Substitutions in a nanobody against a STAS domain protein

The starting design is a nanobody that lays its CDR3 loop along an exposed strand of its target, a STAS domain-containing protein from Beijerinckiaceae. All structures and binding effects here are computed, not measured, and may be mistaken.

Target sequence: MGETQGNTAPSNRAQEPRRARIVELPAALDLKAAAPLVAELLACRGDELLVDASRVERLGGQCLQALMSAAMTWKADELPLAIVDASQDFIDGLRRFGVALEDLTDRDFTK

Starting nanobody: QVQLQESGGGLVQAGGSLRLSCAASGTDFSIIMFGWYRQAPGKEREFVAAIMKGGSIVYADSVKGRFTISRDNAKNTVYLQMNSLKPEDTAVYYCAVLIRDTDDGYAYIYWGQGTQVTVSS

Numbering is sequential along each chain rather than by an antibody scheme, and residues are the nanobody's unless marked as the target's. Gly105, Ala107 and Ile109 pair backbone to backbone with target Ile22, Ala20 and Arg18. CDR2 meets target Asp85, while Leu98 and the framework rest against the target's C-terminal tail. Each trial modifies the best design so far, called the parent sequence.

Trial 1. In CDR3, Arg100 lies against target Ile22, and Gly105 bonds to that residue's backbone. What happens with Arg100 to Met and Gly105 to Leu? Result: The predicted effect is strongly negative, and no reliable binding pose emerges. Lost charge or added bulk could be responsible, but the pair cannot be separated.

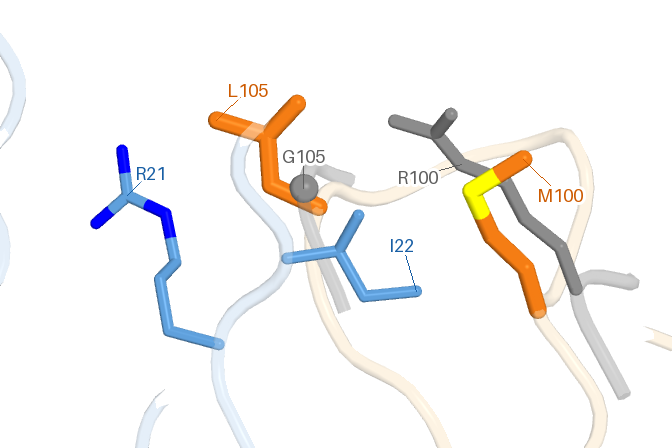
Arg100 to Met and Gly105 to Leu near target Arg21 and Ile22, with old side chains gray, new ones orange and target residues blue. Each close-up shows one of several predicted models, with close polar atoms joined by dashes; the description keeps to bonds found in a majority of the models.

Trial 2. Ala96, at the base of CDR3, has no lasting contact with the target. What does Ala96 to Thr do? Result: The predicted effect is large and positive, and this becomes the parent sequence. Thr96 and Leu98 now both meet target Thr110, while Tyr37 shifts its packing to target Lys111. A small branched side chain probably fills spare room and helps seat the tail.

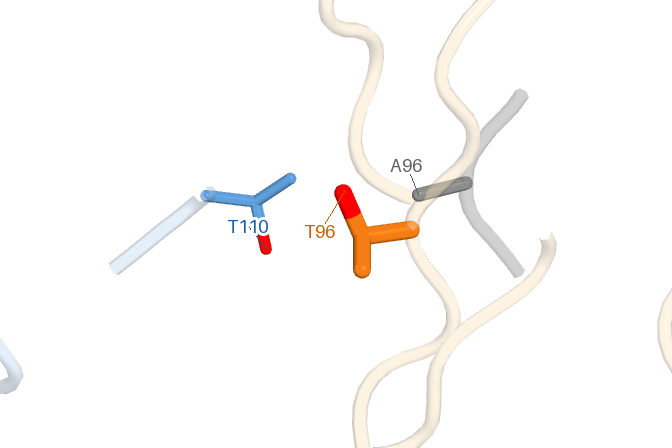
Ala96 to Thr beside target Thr110.

Trial 3. In the new parent sequence, Arg100 touches target Ile22 and forms a salt bridge with target Glu24. How does Arg100 to Tyr fare? Result: The nanobody has no dependable placement, and the predicted effect is strongly negative. Tyrosine offers nonpolar surface but no positive charge, which suggests that the salt bridge matters.

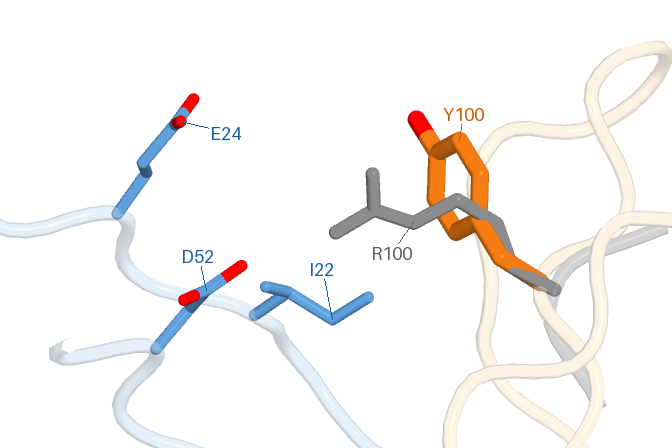
Arg100 to Tyr near target Ile22, Glu24 and Asp52.

Trial 4. Ala107 pairs with the backbone of target Ala20 and touches target Ile22, while Tyr110 rests on target Pro17. What follows from Ala107 to Leu with Tyr110 to Leu? Result: A large negative effect is predicted, with the pose left uncertain. Leu107 may crowd the paired strands, or Leu110 may cover the proline less well than a ring does.

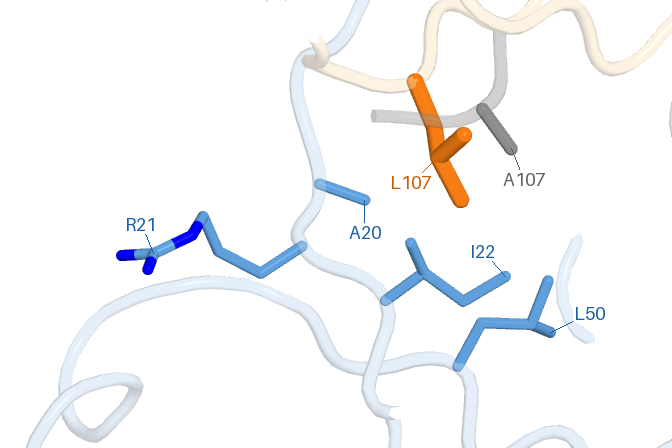
Ala107 to Leu near target Ala20, Ile22 and Leu50.

Trial 5. Met33 in CDR1 only grazes target Thr110. What is the effect of Met33 to Asn? Result: The predicted effect is strongly negative. Asn33 makes no stable target contact, and Leu98 loses its packing on target Phe109 and Thr110. Methionine may support that nonpolar cluster in a way the shorter, polar asparagine cannot.

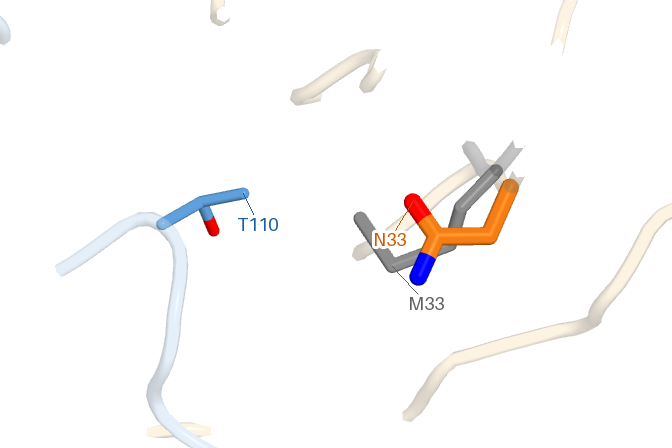
Met33 to Asn near target Thr110.

Trial 6. Gly105 and Ala107 bond to the backbones of target Ile22 and Ala20. What comes of Gly105 to Tyr with Ala107 to Tyr? Result: The predicted effect is negative by a wide margin, and no convincing complex forms. One or both rings may be too large for such close strand pairing.

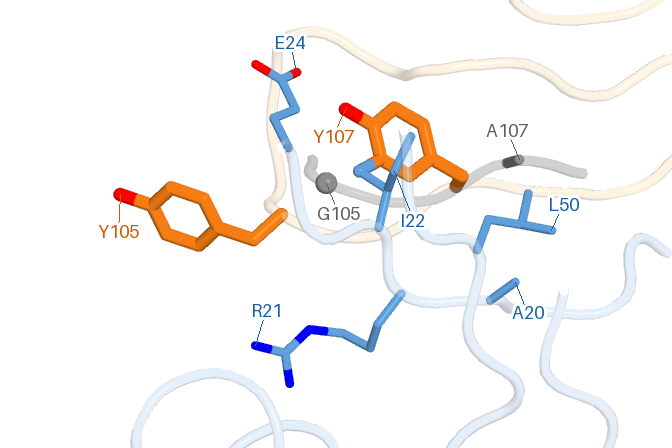
Gly105 to Tyr and Ala107 to Tyr near target Ala20, Ile22 and Leu50.

Trial 7. Met52 in CDR2 now lies on target Val84, and Thr96 on target Thr110. What about Met52 to Lys with Thr96 to His? Result: The predicted effect is negative. Lys52 only brushes target Val84 and Asp85, and His96 scarcely reaches target Thr110. Tyr37 loses its hydrogen bond to that threonine and Leu98 leaves target Phe109, suggesting a loosened tail, though neither substitution is isolated here.

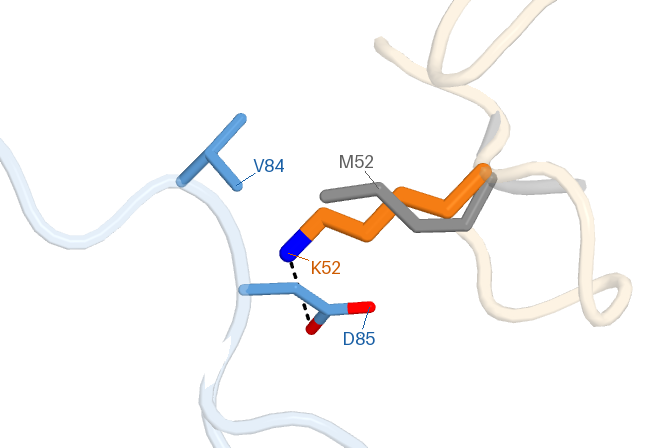
Met52 to Lys near target Val84 and Asp85, with the old nanobody overlaid on the new pose.

Trial 8. In CDR3, Tyr106 spans target Arg19, Ala20 and Arg21, and Tyr108 covers target Pro17 and Arg19. How do Tyr106 to Leu and Tyr108 to Ser perform together? Result: The prediction is a large negative effect. Leu106 retains only target Arg21. Ser108 keeps target Pro17 and hydrogen-bonds to target Arg19, which also gains a salt bridge from Asp101. These polar gains apparently cannot replace the lost aromatic packing.

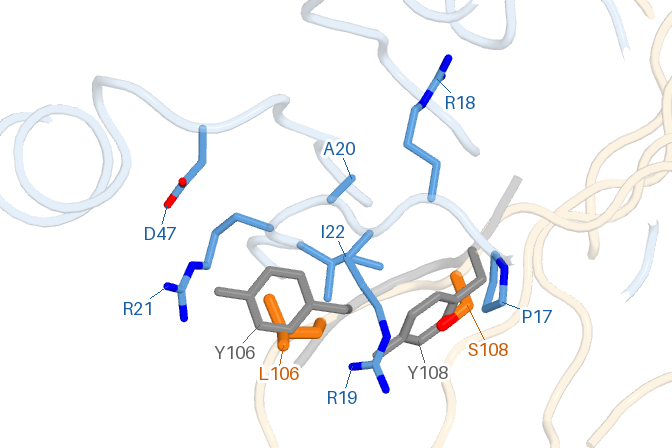
Tyr106 to Leu and Tyr108 to Ser along target Pro17 to Ile22.

Trial 9. With Tyr108 still on target Pro17 and Arg19, what does Tyr108 to Arg do alone? Result: The predicted effect is neutral, so the parent sequence stays. Arg108 keeps the proline contact but brings a like charge near target Arg19, and Tyr37 loses its hydrogen bond to target Thr110. Position 108 seems tolerant, which points toward position 106 as the problem in trial 8.

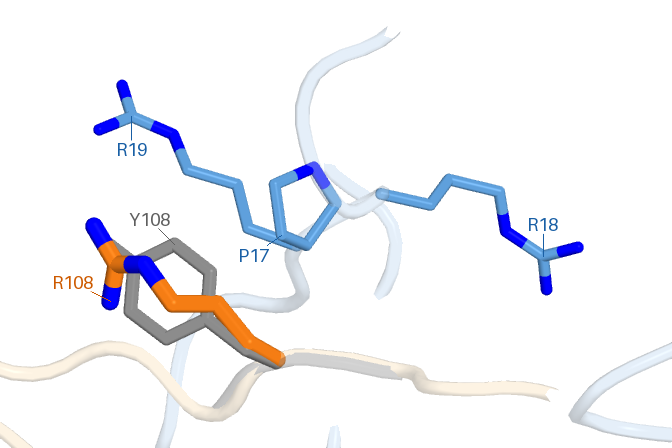
Tyr108 to Arg near target Pro17, Arg18 and Arg19.

Trial 10. Tyr106 lies across target Arg19, Ala20 and Arg21. How does Tyr106 to Lys compare? Result: The predicted effect is strongly negative, with no trustworthy pose. A flat ring suits packing against arginines, whereas lysine is narrow and probably repelled by them. Loss of the ring would also account for trial 8.

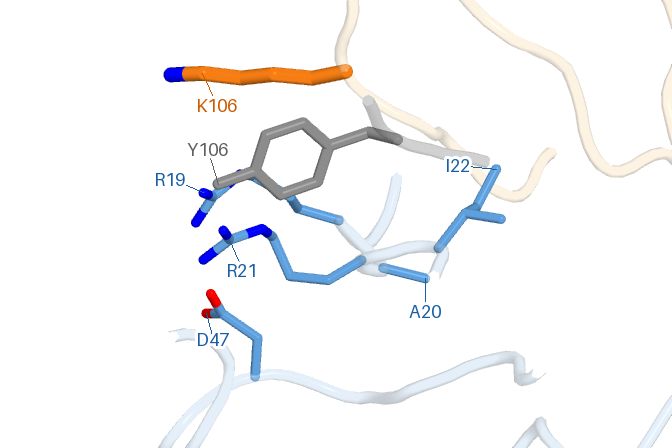
Tyr106 to Lys near target Arg19, Ala20 and Arg21.

Trial 11. Thr96 sits against target Thr110. What does Thr96 to His do by itself? Result: A strongly negative effect is predicted. His96 still meets target Thr110, but Leu98 loses that contact and Tyr37 loses target Lys111, while Val58 and Tyr59 pick up target Arg107. The larger ring probably displaces the tail. It could explain the loss in trial 7 without any harm from Lys52.

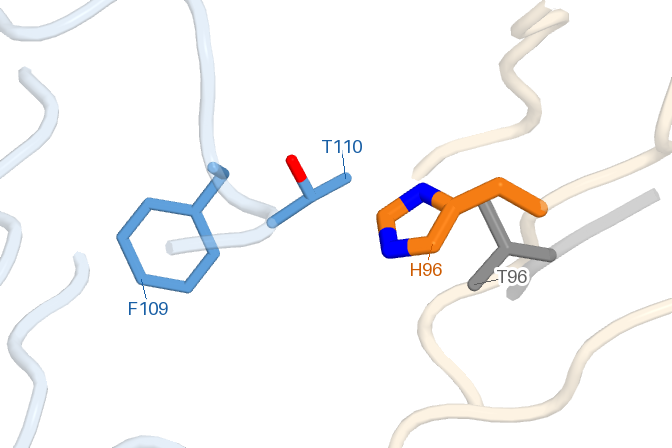
Thr96 to His near target Phe109 and Thr110.

Trial 12. Leu98 nestles among target Leu50, Phe109 and Thr110, and Tyr110 covers target Pro17. What happens with Leu98 to Phe and Tyr110 to Trp? Result: The predicted effect is negative. Trp110 keeps target Pro17 and Phe98 keeps target Leu50 and Phe109, but neither Phe98 nor Thr96 packs against target Thr110. Crowding at position 98 is plausible, although tryptophan may contribute.

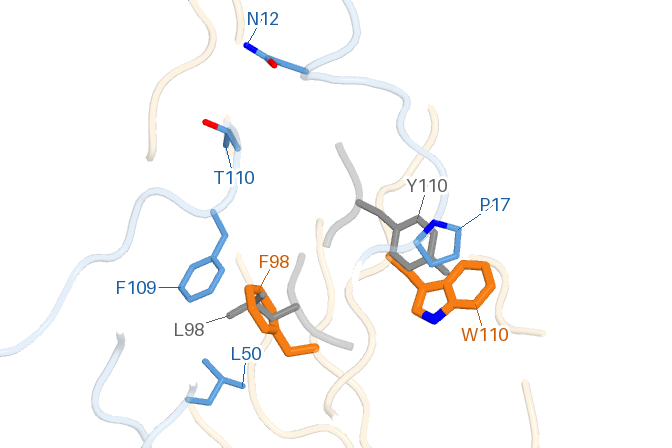
Leu98 to Phe and Tyr110 to Trp near target Pro17, Leu50, Phe109 and Thr110.

Trial 13. Met52 touches target Val84, and Tyr108 touches target Pro17 and Arg19. What follows from Met52 to Glu with Tyr108 to Glu? Result: The predicted effect is positive, and both substitutions enter the parent sequence. Glu52 keeps target Val84 and hydrogen-bonds to the backbone of target Asp85, despite their like charges. Glu108 retains target Pro17. Elsewhere, Asp104 forms a salt bridge with target Arg19 and Thr96 hydrogen-bonds to target Thr110. The added polar bonds may explain the gain, but neither substitution can claim it alone.

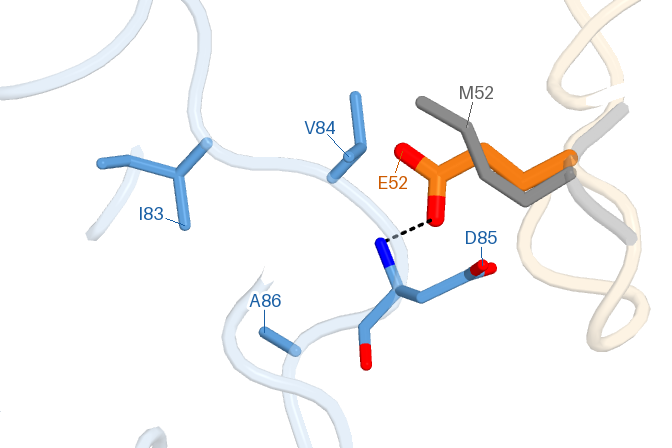
Met52 to Glu near target Val84, Asp85 and Ala86.

Trial 14. Gly105 bonds to the backbone of target Ile22, and Glu108 rests on target Pro17. What do Gly105 to Pro and Glu108 to Tyr do? Result: The predicted effect is neutral, leaving the parent sequence unchanged. Pro105 preserves the backbone bond, so glycine is not essential here. Tyr108 regains target Arg19 as Asp104 loses its salt bridge to it, perhaps an even trade.

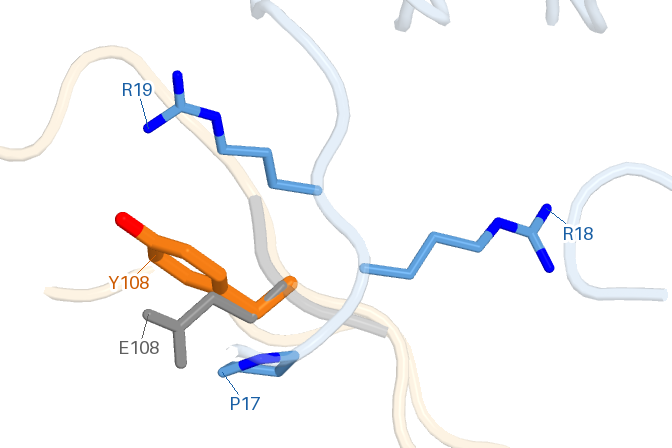
Glu108 to Tyr near target Pro17, Arg18 and Arg19.

Trial 15. Arg100 engages target Ile22 and Glu24, and Tyr110 lies on target Pro17. How does Arg100 to Tyr fare alongside Tyr110 to Trp? Result: A negative effect is predicted. The new rings keep target Ile22 and Pro17, but the salt bridge disappears, as does the hydrogen bond from Thr96 to target Thr110. The missing charge is a likely cause, as in trial 3, though this time the nanobody still docks.

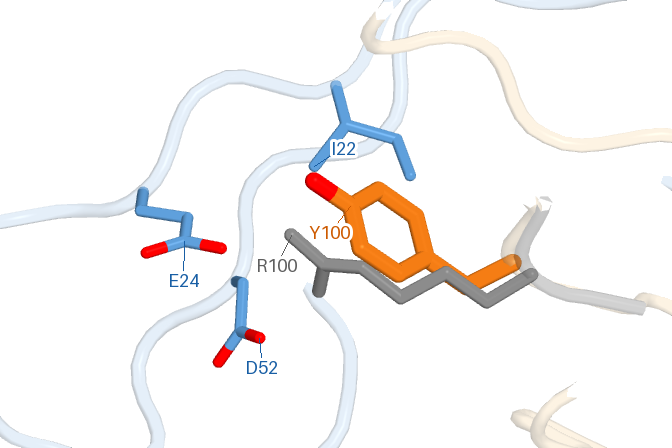
Arg100 to Tyr beside target Ile22, Glu24 and Asp52.

Trial 16. Ile109 in CDR3 pairs with the backbone of target Arg18 and packs against target Arg18, Phe109 and Thr110. What does Ile109 to Asp do? Result: The predicted effect is large and negative. The backbone bond survives, but the side-chain packing is gone and framework contacts with the tail rearrange. A short, charged group seems ill suited to bridging strand and tail beside a phenylalanine.

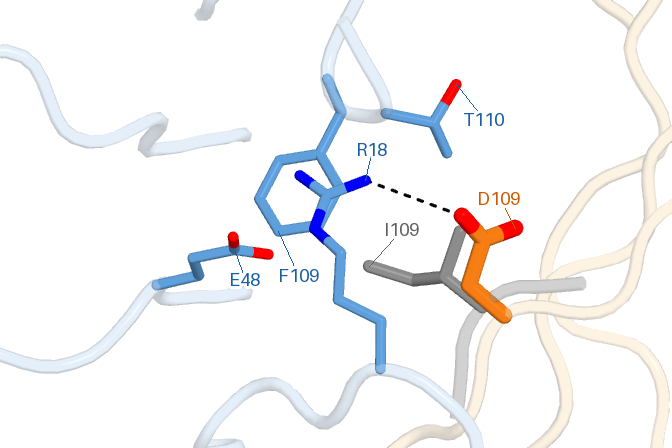
Ile109 to Asp near target Arg18, Phe109 and Thr110.

Trial 17. Ile32 in CDR1 touches target Val84, while Thr96 packs against and hydrogen-bonds to target Thr110. What comes of Ile32 to Arg with Thr96 to Pro? Result: The predicted effect is strongly negative, and the pose shifts. Arg32 forms salt bridges with target Asp52 and Asp85, but Pro96 loses target Thr110, and Tyr37 and Arg45 release target Lys111. Proline may distort the base of CDR3, or arginine may pull the nanobody out of place.

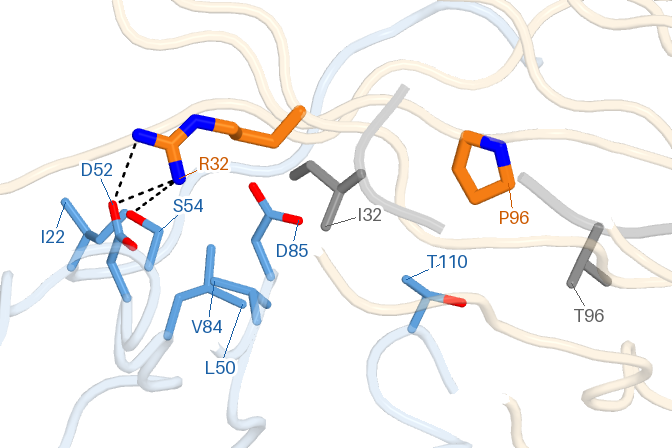
Ile32 to Arg and Thr96 to Pro near target Asp52, Val84, Asp85 and Thr110.

Trial 18. Asp104 in CDR3 forms a salt bridge with target Arg19, and Ala107 meets target Ala20 and Ile22. What about Asp104 to Glu with Ala107 to Leu? Result: A large negative effect is predicted. Glu104 has no persistent contact, although Asp101 and Asp103 take over target Arg19. Leu107 keeps its backbone bond and reaches target Leu50, which Leu98 loses. Competition for space is plausible, since every design with a larger residue at 107 fares poorly, but each carries a second substitution.

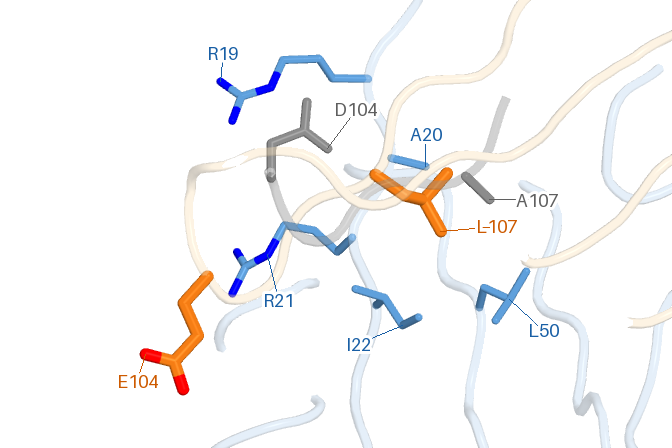
Asp104 to Glu and Ala107 to Leu near target Arg19, Ala20, Ile22 and Leu50.

Trial 19. Gly54 in CDR2 hydrogen-bonds through its backbone to target Asp85, and Leu98 touches target Leu50, Phe109 and Thr110. What happens with Gly54 to Asn and Leu98 to Ile? Result: The predicted effect is positive, and both substitutions are kept. Asn54 retains the backbone bond, packs against target Asp85 and adds hydrogen bonds to the backbones of target Asp85 and Ala86. Ile98 keeps the same partners as leucine. The new bonds offer a likely explanation, but a better fit from isoleucine could also contribute.

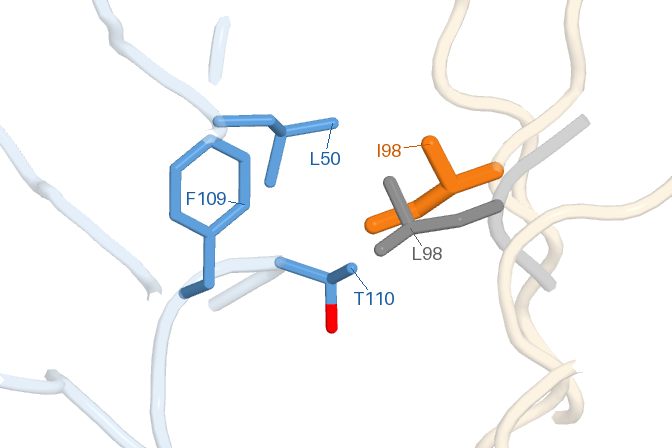
Leu98 to Ile among target Leu50, Phe109 and Thr110.

The best design overall carries Met52 to Glu, Gly54 to Asn, Ala96 to Thr, Leu98 to Ile and Tyr108 to Glu. Its interface is modelled with confidence, and the predicted effect relative to the start is strongly positive.

Final nanobody: QVQLQESGGGLVQAGGSLRLSCAASGTDFSIIMFGWYRQAPGKEREFVAAIEKNGSIVYADSVKGRFTISRDNAKNTVYLQMNSLKPEDTAVYYCTVIIRDTDDGYAEIYWGQGTQVTVSS

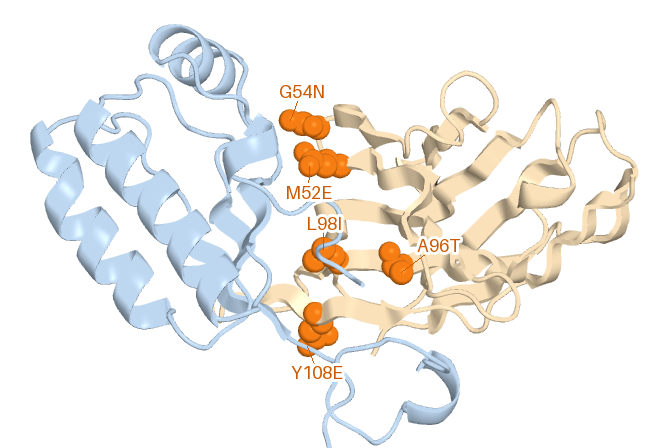
The final complex, with the target pale blue, the nanobody pale orange and side chains that differ from the start shown as orange spheres.

The predictions favor a CDR3 that pairs with the target's strand through positions 105, 107 and 109. Along it, they favor a compact residue at 105, alanine at 107, nonpolar isoleucine at 109, an aromatic ring at 106 across target Arg19 and Arg21, and arginine at 100 for target Glu24. Position 108 appears to accept varied chemistry.

At the target's tail, the predictions favor small, branched threonine at 96 and leucine or isoleucine at 98, with Met33 and Tyr37 in support. In CDR2, the best design uses polar side chains at 52 and 54 to bond with the target backbone around Asp85. The predictions argue against bulk at 96, a short polar residue at 33, lysine at 106, aspartate at 109 and loss of the charge at 100. Less certainly, because those substitutions come only in pairs, they also argue against larger side chains at 98 and 107.